Client: Which surface of the target does this binder cover?

Consultant: It covers a sheet of strands and the adjoining loops on a DUF1579 domain-containing protein from Deinococcus, where hydrophobic side chains lie among polar and charged ones.

Client: Here is the target sequence: MSEHDFDFLHGNWVIQNRRLRDRLVGSQDWEEFQTVARVRPALGSLGNVEDINRPDGTPLGLTVRAFERAAQRWTIQWIGASDGAFQSPMTGTFTAGVGTFYGDDEWKGQPCRCRFTWQVLSPSEAHWEQALSTDGGVGWETNWTMDFRRSGSRA

And here is the starting minibinder, 82 residues long: MEKKIIRVRWMNVLPLPDEDGVIRPKLKVWFRAELDGKRHSSIYQIPMNGRTVKEAFEEALRQYIRQQLGLEPNLEDFEVLQ

Co-folded model of the target and the binder:
Amino acid sequence: MSEHDFDFLHGNWVIQNRRLRDRLVGSQDWEEFQTVARVRPALGSLGNVEDINRPDGTPLGLTVRAFERAAQRWTIQWIGASDGAFQSPMTGTFTAGVGTFYGDDEWKGQPCRCRFTWQVLSPSEAHWEQALSTDGGVGWETNWTMDFRRSGSRA
Amino acid sequence: MEKKIIRVRWMNVLPLPDEDGVIRPKLKVWFRAELDGKRHSSIYQIPMNGRTVKEAFEEALRQYIRQQLGLEPNLEDFEVLQ
């Protein structure tokens, strides 16, 4: 793991999203939508900023990521465009080419643990997903997947 | 009855952290299926915890079928490729 773990993500992406509307109830009510993202380095080598929009340019949010050298750990934080609110941070690392991140969350008043999983698939393809657990990490319900495909960033 | 197809895009046993940060061997499996014209792509992680690879794989597969496909995880109803 290193401050270069997210270098694969720099550039422009089209993202196919699947997201549950009703979490933690065994629902099959998935919504599907496309987003576009631009990820640029920040803080020299220590971080990046992801600007996320609808394909028509409507802003959806911002993700910031920073590597803390002393802890050898990344922190990831989302900020929604609807209200500018910082969401709870997620912390983690890459282990054997897989990024795994944990944080605390809440869904409709229910406390839970949240997990992000990253996998780099090729220079032009990556996968992210989010899962929640209400039992201390024994069981996890995946509620959001993102399939990244690199776009228009080449000359 | 025709079986529904699930593809394994990638699979390995890796040293991965749990939510407490403890590194343990986990089976990581990336499944993909096309169902009613929709793609269902997701990654499942199962701690080995003394399981065989087959046992861990079948648990991951049942979770994927139930969670992502919304179907009963009767494995004989599915054909797994690669």

How should I read the comparisons?

Consultant: Each variant is compared with the parent, the best design up to that point. All structures and effects on binding are computed, and none has been checked by experiment.

Client: What does Q45W do, in the binder's third strand?

Consultant: It scores below the parent. Q45 hydrogen-bonds to the target's T117, and a bulky indole may fit that spot poorly, though the variant has no reliable pose to inspect.

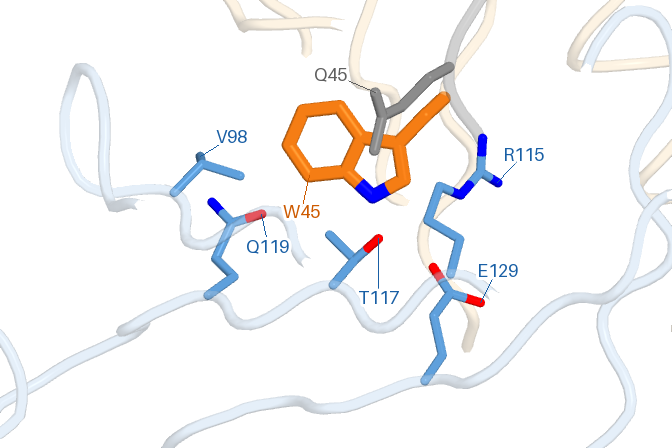
Q45W near the target's R115, T117 and Q119, with the old side chain gray, the new one orange and target residues blue. Dashes in these pictures mark polar contacts in a single prediction; only those that persist from model to model count as bonds in the text.

Client: And D18I, in the first strand?

Consultant: Computed binding goes down sharply. D18 only grazes the target's Y102, and the variant cannot be placed with confidence, so the contacts leave this unexplained.

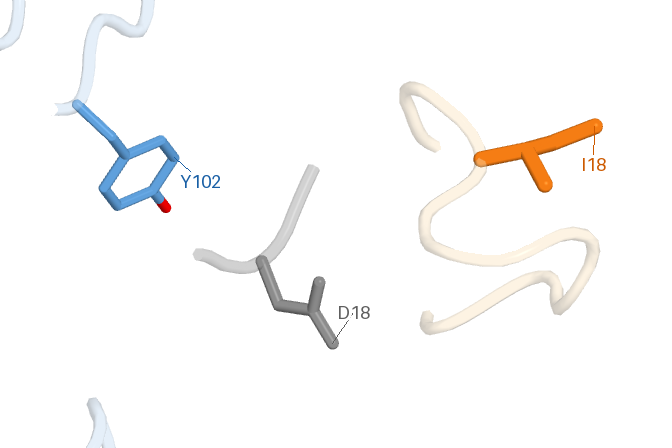
D18I laid onto the parent's pose, beside the target's Y102.

Client: What about L14M, on the same strand?

Consultant: It underperforms in silico. Leucine lightly brushes the target's A96 and V98. Methionine is more flexible, but without a dependable pose the cause is unclear.

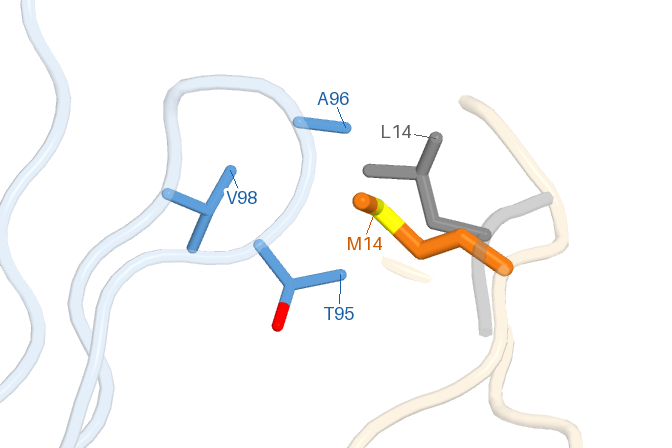
L14M with the target's T95, A96 and V98.

Client: How does S42R fare, in the third strand?

Consultant: It scores far below the parent. Serine hydrogen-bonds to the target's E129, while the arginine variant has no convincing placement. Despite the complementary charge, there may be room only for something small.

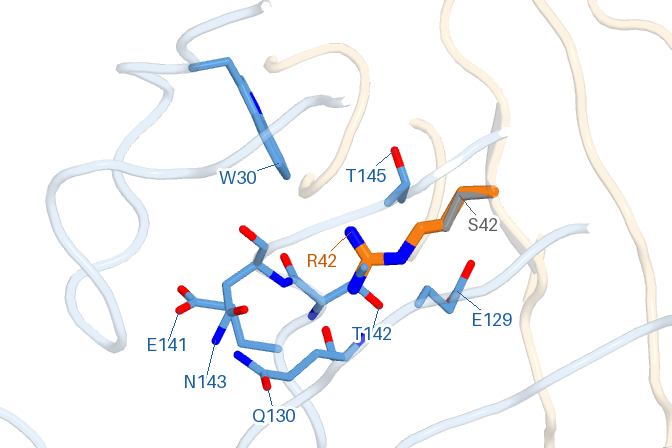
S42R superimposed on the parent's pose, near the target's W30, E129 and T145.

Client: What happens with E19A, in the loop after the first strand?

Consultant: Computed binding goes up, and this becomes the parent. Alanine keeps the packing against the target's Y102 and the backbone hydrogen bond to its R113. Contact with target G136 goes, as does binder Q67's bond to the backbone of target T142. The glutamate's charge seems unnecessary, and removing it may lower the cost of shedding water.

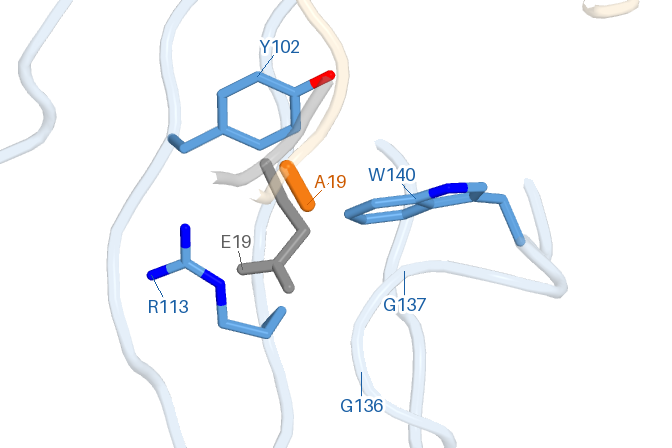
E19A among the target's Y102, R113, G136 and W140.

Client: And Q67E, in the first helix?

Consultant: The modelled interface deteriorates badly. In this parent, Q67 hydrogen-bonds through its backbone to the target's Q28 and also bonds to the backbone of target W140. The variant's pose is uncertain, but glutamate lacks the amide donor, which could cost the latter bond.

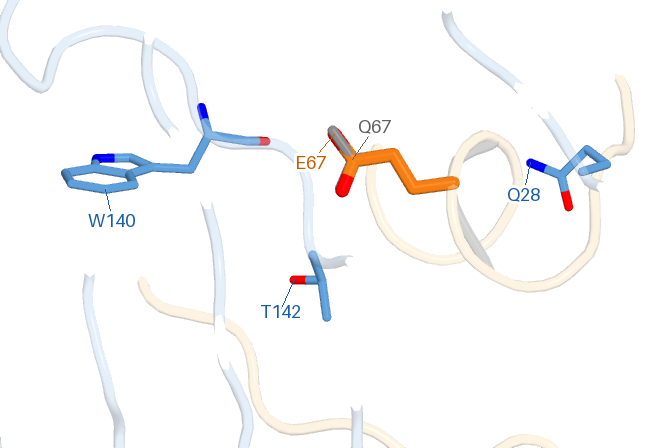
Q67E laid onto the parent's pose, by the target's Q28, W140 and T142.

Client: What comes of W30F, in the binder's second strand?

Consultant: It scores far above the parent and is carried forward with E19A. Tryptophan rests against the target's L121 and H127; phenylalanine keeps both and adds Q119. Binder H40 gains packing with target R18, and binder I43 trades packing with target Q119 for E129. The smaller ring probably lets the surfaces settle together.

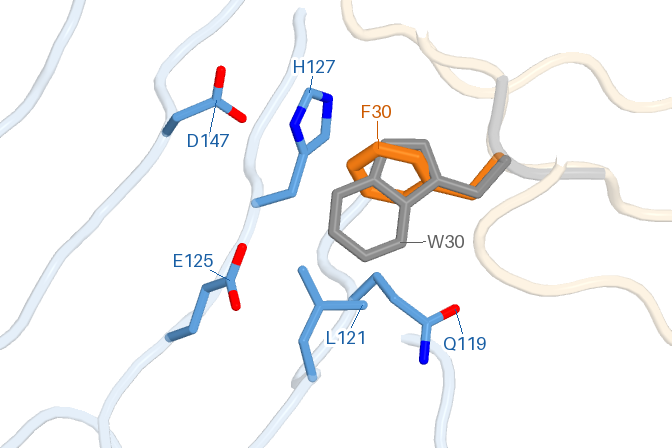
W30F facing the target's Q119, L121 and H127.

Client: How about Q45K?

Consultant: It underperforms heavily in silico. Glutamine's hydrogen bond to the target's T117 gives way to an unreliable pose. A positive charge near the target's R115 may be unwelcome, although the tryptophan result suggests that shape matters too.

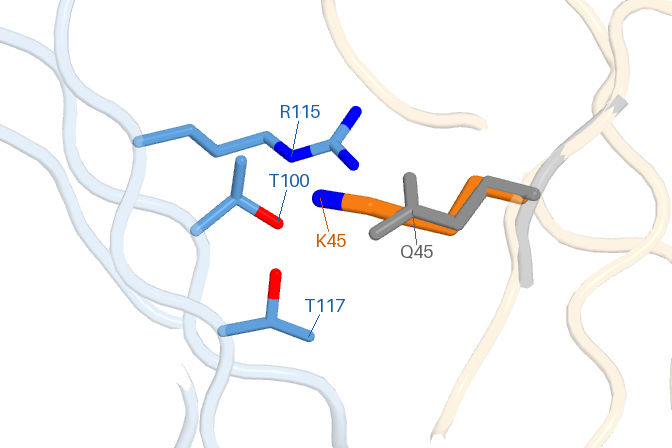
Q45K overlaid on the parent's pose, near the target's T100, R115 and T117.

Client: What does F30N do?

Consultant: Computed binding goes down steeply. Asparagine touches and hydrogen-bonds to the target's Q119 but gives up its L121 and H127, and binder K28 loses its own bond to Q119. Both aromatic residues cover that patch, so a small amide appears to leave too much bare.

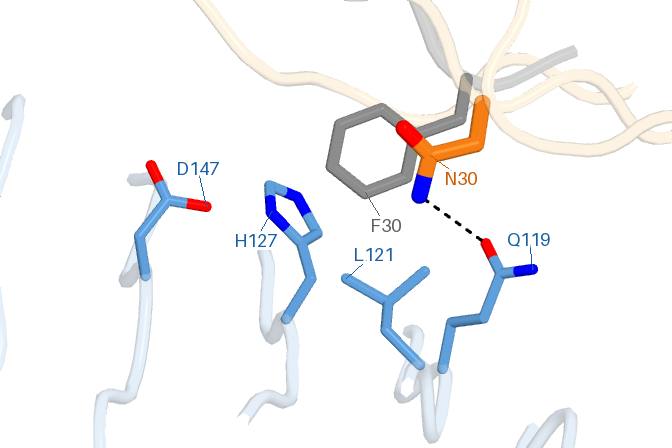
F30N beside the target's Q119, L121 and H127.

Client: And R66I, in the first helix?

Consultant: It scores below the parent. Arginine only skims the target's Q28, whereas isoleucine makes a backbone hydrogen bond to it. Elsewhere, binder W10 gains contact with target V98, and binder Q45 loses its bond to target T117. These mixed changes offer no clear explanation.

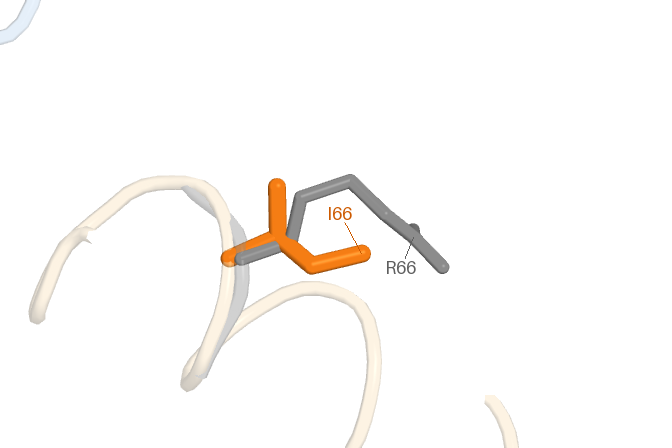
R66I, with no target residue near enough to be drawn.

Client: How does L14F compare?

Consultant: The modelled interface deteriorates. In the current parent, leucine sits against the target's A96, which phenylalanine hardly reaches. The flat ring seems a poorer match in shape.

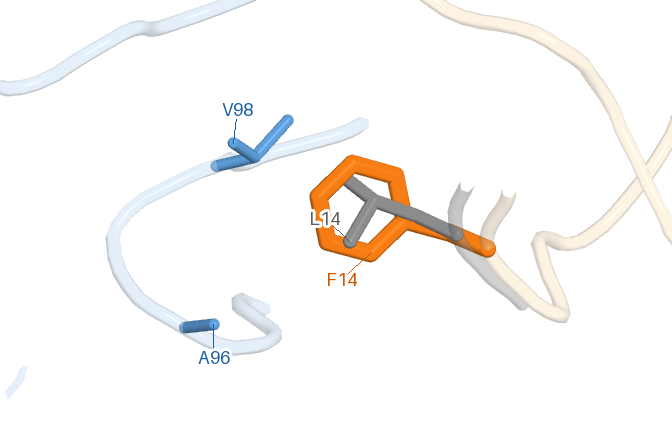
L14F next to the target's A96 and V98.

Client: And L14I?

Consultant: That one scores far below the parent. Packing moves from the target's A96 to its V98, a small shift for so large a drop. Taken with methionine and phenylalanine, it suggests that leucine's particular shape matters beyond hydrophobicity.

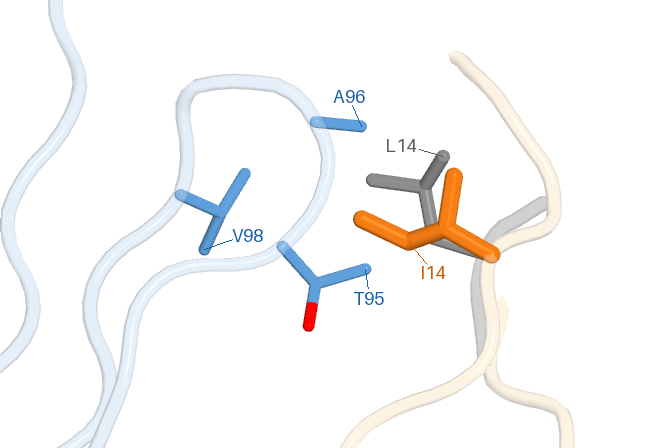
L14I near the target's T95, A96 and V98.

Client: What about H40E, in the third strand?

Consultant: Computed binding goes down a long way. Histidine both hydrogen-bonds to the target's R18 and lies against it. Glutamate forms a salt bridge instead, and binder Q68 loses its bond to that arginine. The charge pair apparently cannot replace the ring packing and the shared hydrogen bonding.

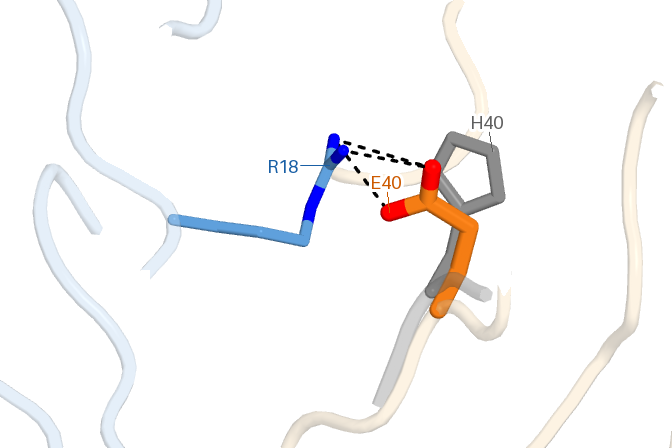
H40E alongside the target's R18.

Client: Where does Q67R land?

Consultant: Below the parent in silico. Arginine retains the backbone bond to the target's Q28 but loses the one to its W140, and binder Q68 again lets go of target R18. Since glutamate also underperforms, the position may need a donor with glutamine's reach.

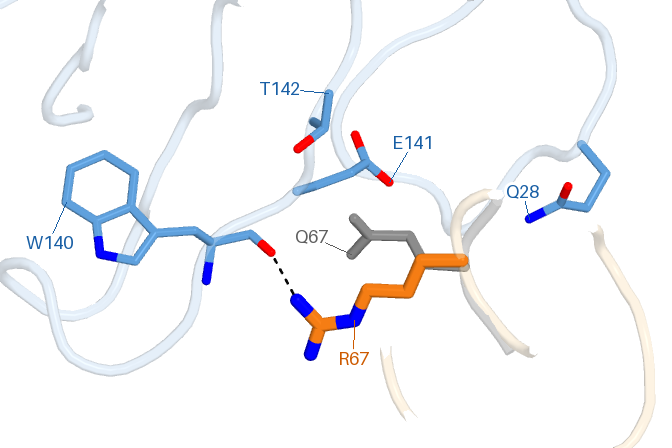
Q67R with the target's Q28, W140 and T142.

Client: What is the effect of D18V?

Consultant: The modelled interface deteriorates severely. Aspartate makes only glancing contact with the target's Y102, and valine, like isoleucine, yields no trustworthy pose. These branched hydrophobic residues might disturb the binder's shape where the strand enters the loop.

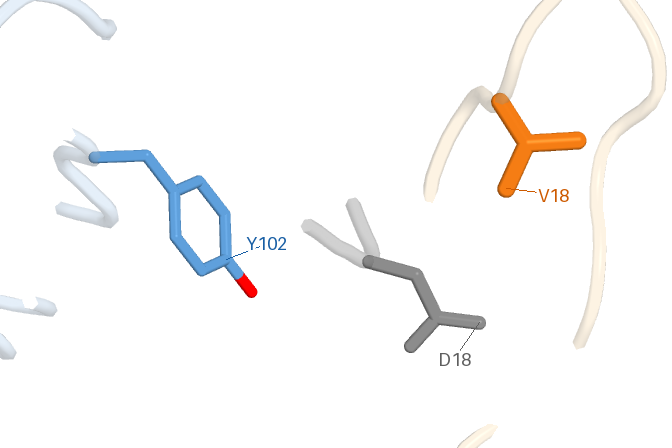
D18V placed on the parent's pose, beside the target's Y102.

Client: And L16K, also in the first strand?

Consultant: It underperforms in silico. Leucine's packing against the target's V98 is replaced by hydrogen bonds to that residue's backbone and to target T100. Binder P17 loses contact with T100, and binder K28 switches its bond from target Q119 to T100. The new bonds seem not to repay the lost packing.

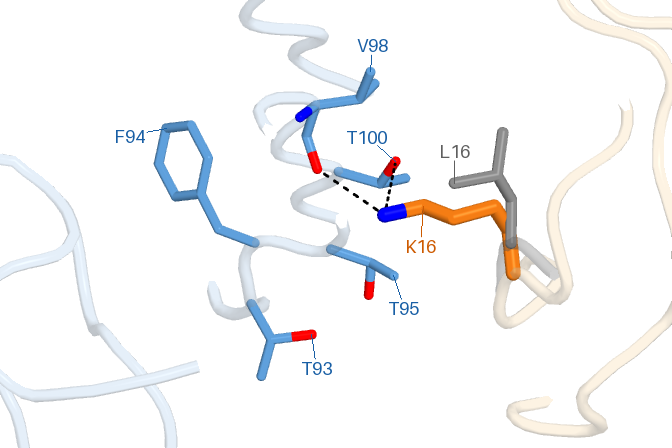
L16K near the target's T95, V98 and T100.

Client: What does K28N do, in the second strand?

Consultant: It outperforms the parent in silico and takes its place. Like lysine, asparagine touches the target's V98 and hydrogen-bonds to its Q119. Binder L14 and P15 gain packing with target V98 and T95 respectively, and binder S41 bonds to target D147. Binder K26 no longer sits near the like charge of target R115, though binder Q45 loses its bond to target T117. A shorter, neutral side chain may let the strands seat better.

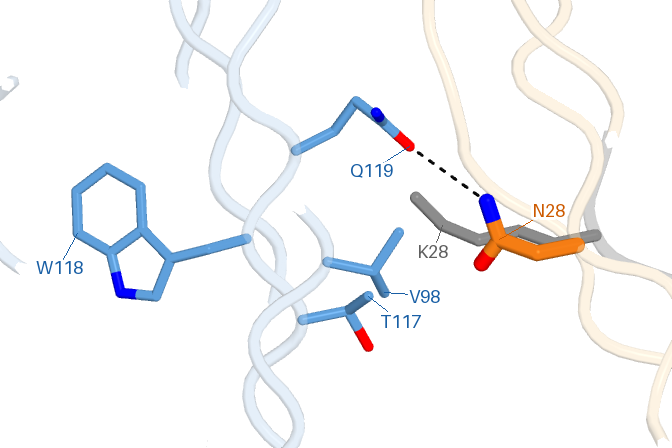
K28N among the target's V98, T117 and Q119.

Client: How about K38H, in the third strand?

Consultant: Computed binding is about level, so the parent stays. Both residues lean on the target's E32, with histidine exchanging the salt bridge for a hydrogen bond. Either polar partner appears adequate.

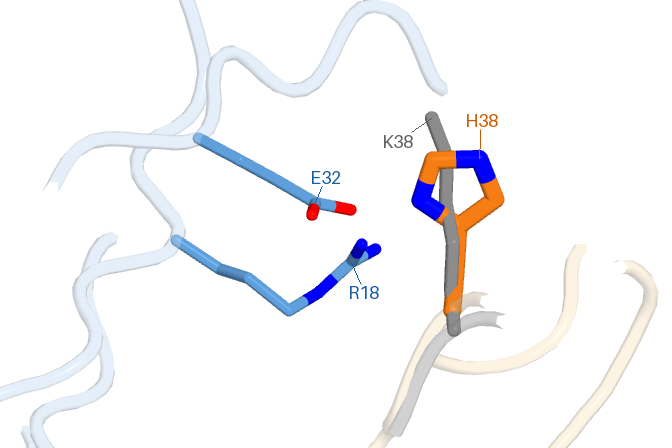
K38H with the target's R18 and E32.

Client: Which design is best overall?

Consultant: The one combining E19A, W30F and K28N, which scores far above the start and has a confidently predicted interface. Its sequence is: MEKKIIRVRWMNVLPLPDADGVIRPKLNVFFRAELDGKRHSSIYQIPMNGRTVKEAFEEALRQYIRQQLGLEPNLEDFEVLQ

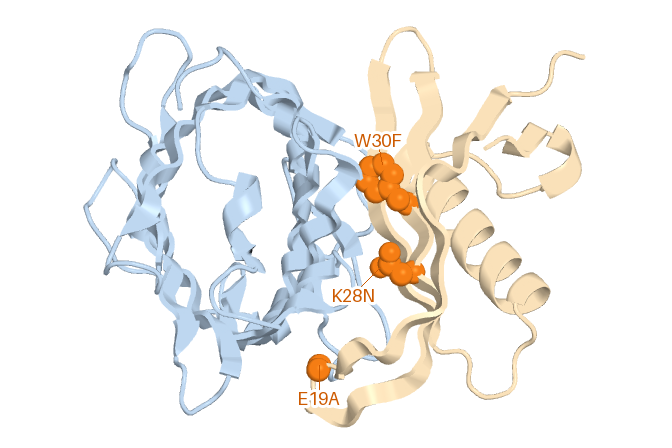
The whole final complex, with the target pale blue, the binder pale orange and the side chains changed by E19A, W30F and K28N as orange spheres.

Client: So what does this target want from a binder?

Consultant: The predictions favor a compact aromatic at binder position 30, covering the target's Q119, L121 and H127. They prefer a short amide at 28 beside target V98 and Q119, and alanine at 19 against target Y102. On the binder's first strand, they favor leucine at 14 and 16 and aspartate at 18, though only L14 of those three makes a clear contact in the final model.

On the polar side, they favor binder H40 and Q68 around target R18, binder S42 and I43 bonding to target E129, and glutamine at 67 reaching the backbone of target W140. Glutamine is also preferred at binder position 45, even though its hydrogen bond is absent from the final model, while 38 accepts lysine or histidine.

They argue against bulk at binder positions 42 and 45, branched hydrophobics at 18, and trading packing for polar contacts at 16, 30 or 40. On this surface, an added hydrogen bond or salt bridge is not by itself enough to raise predicted binding.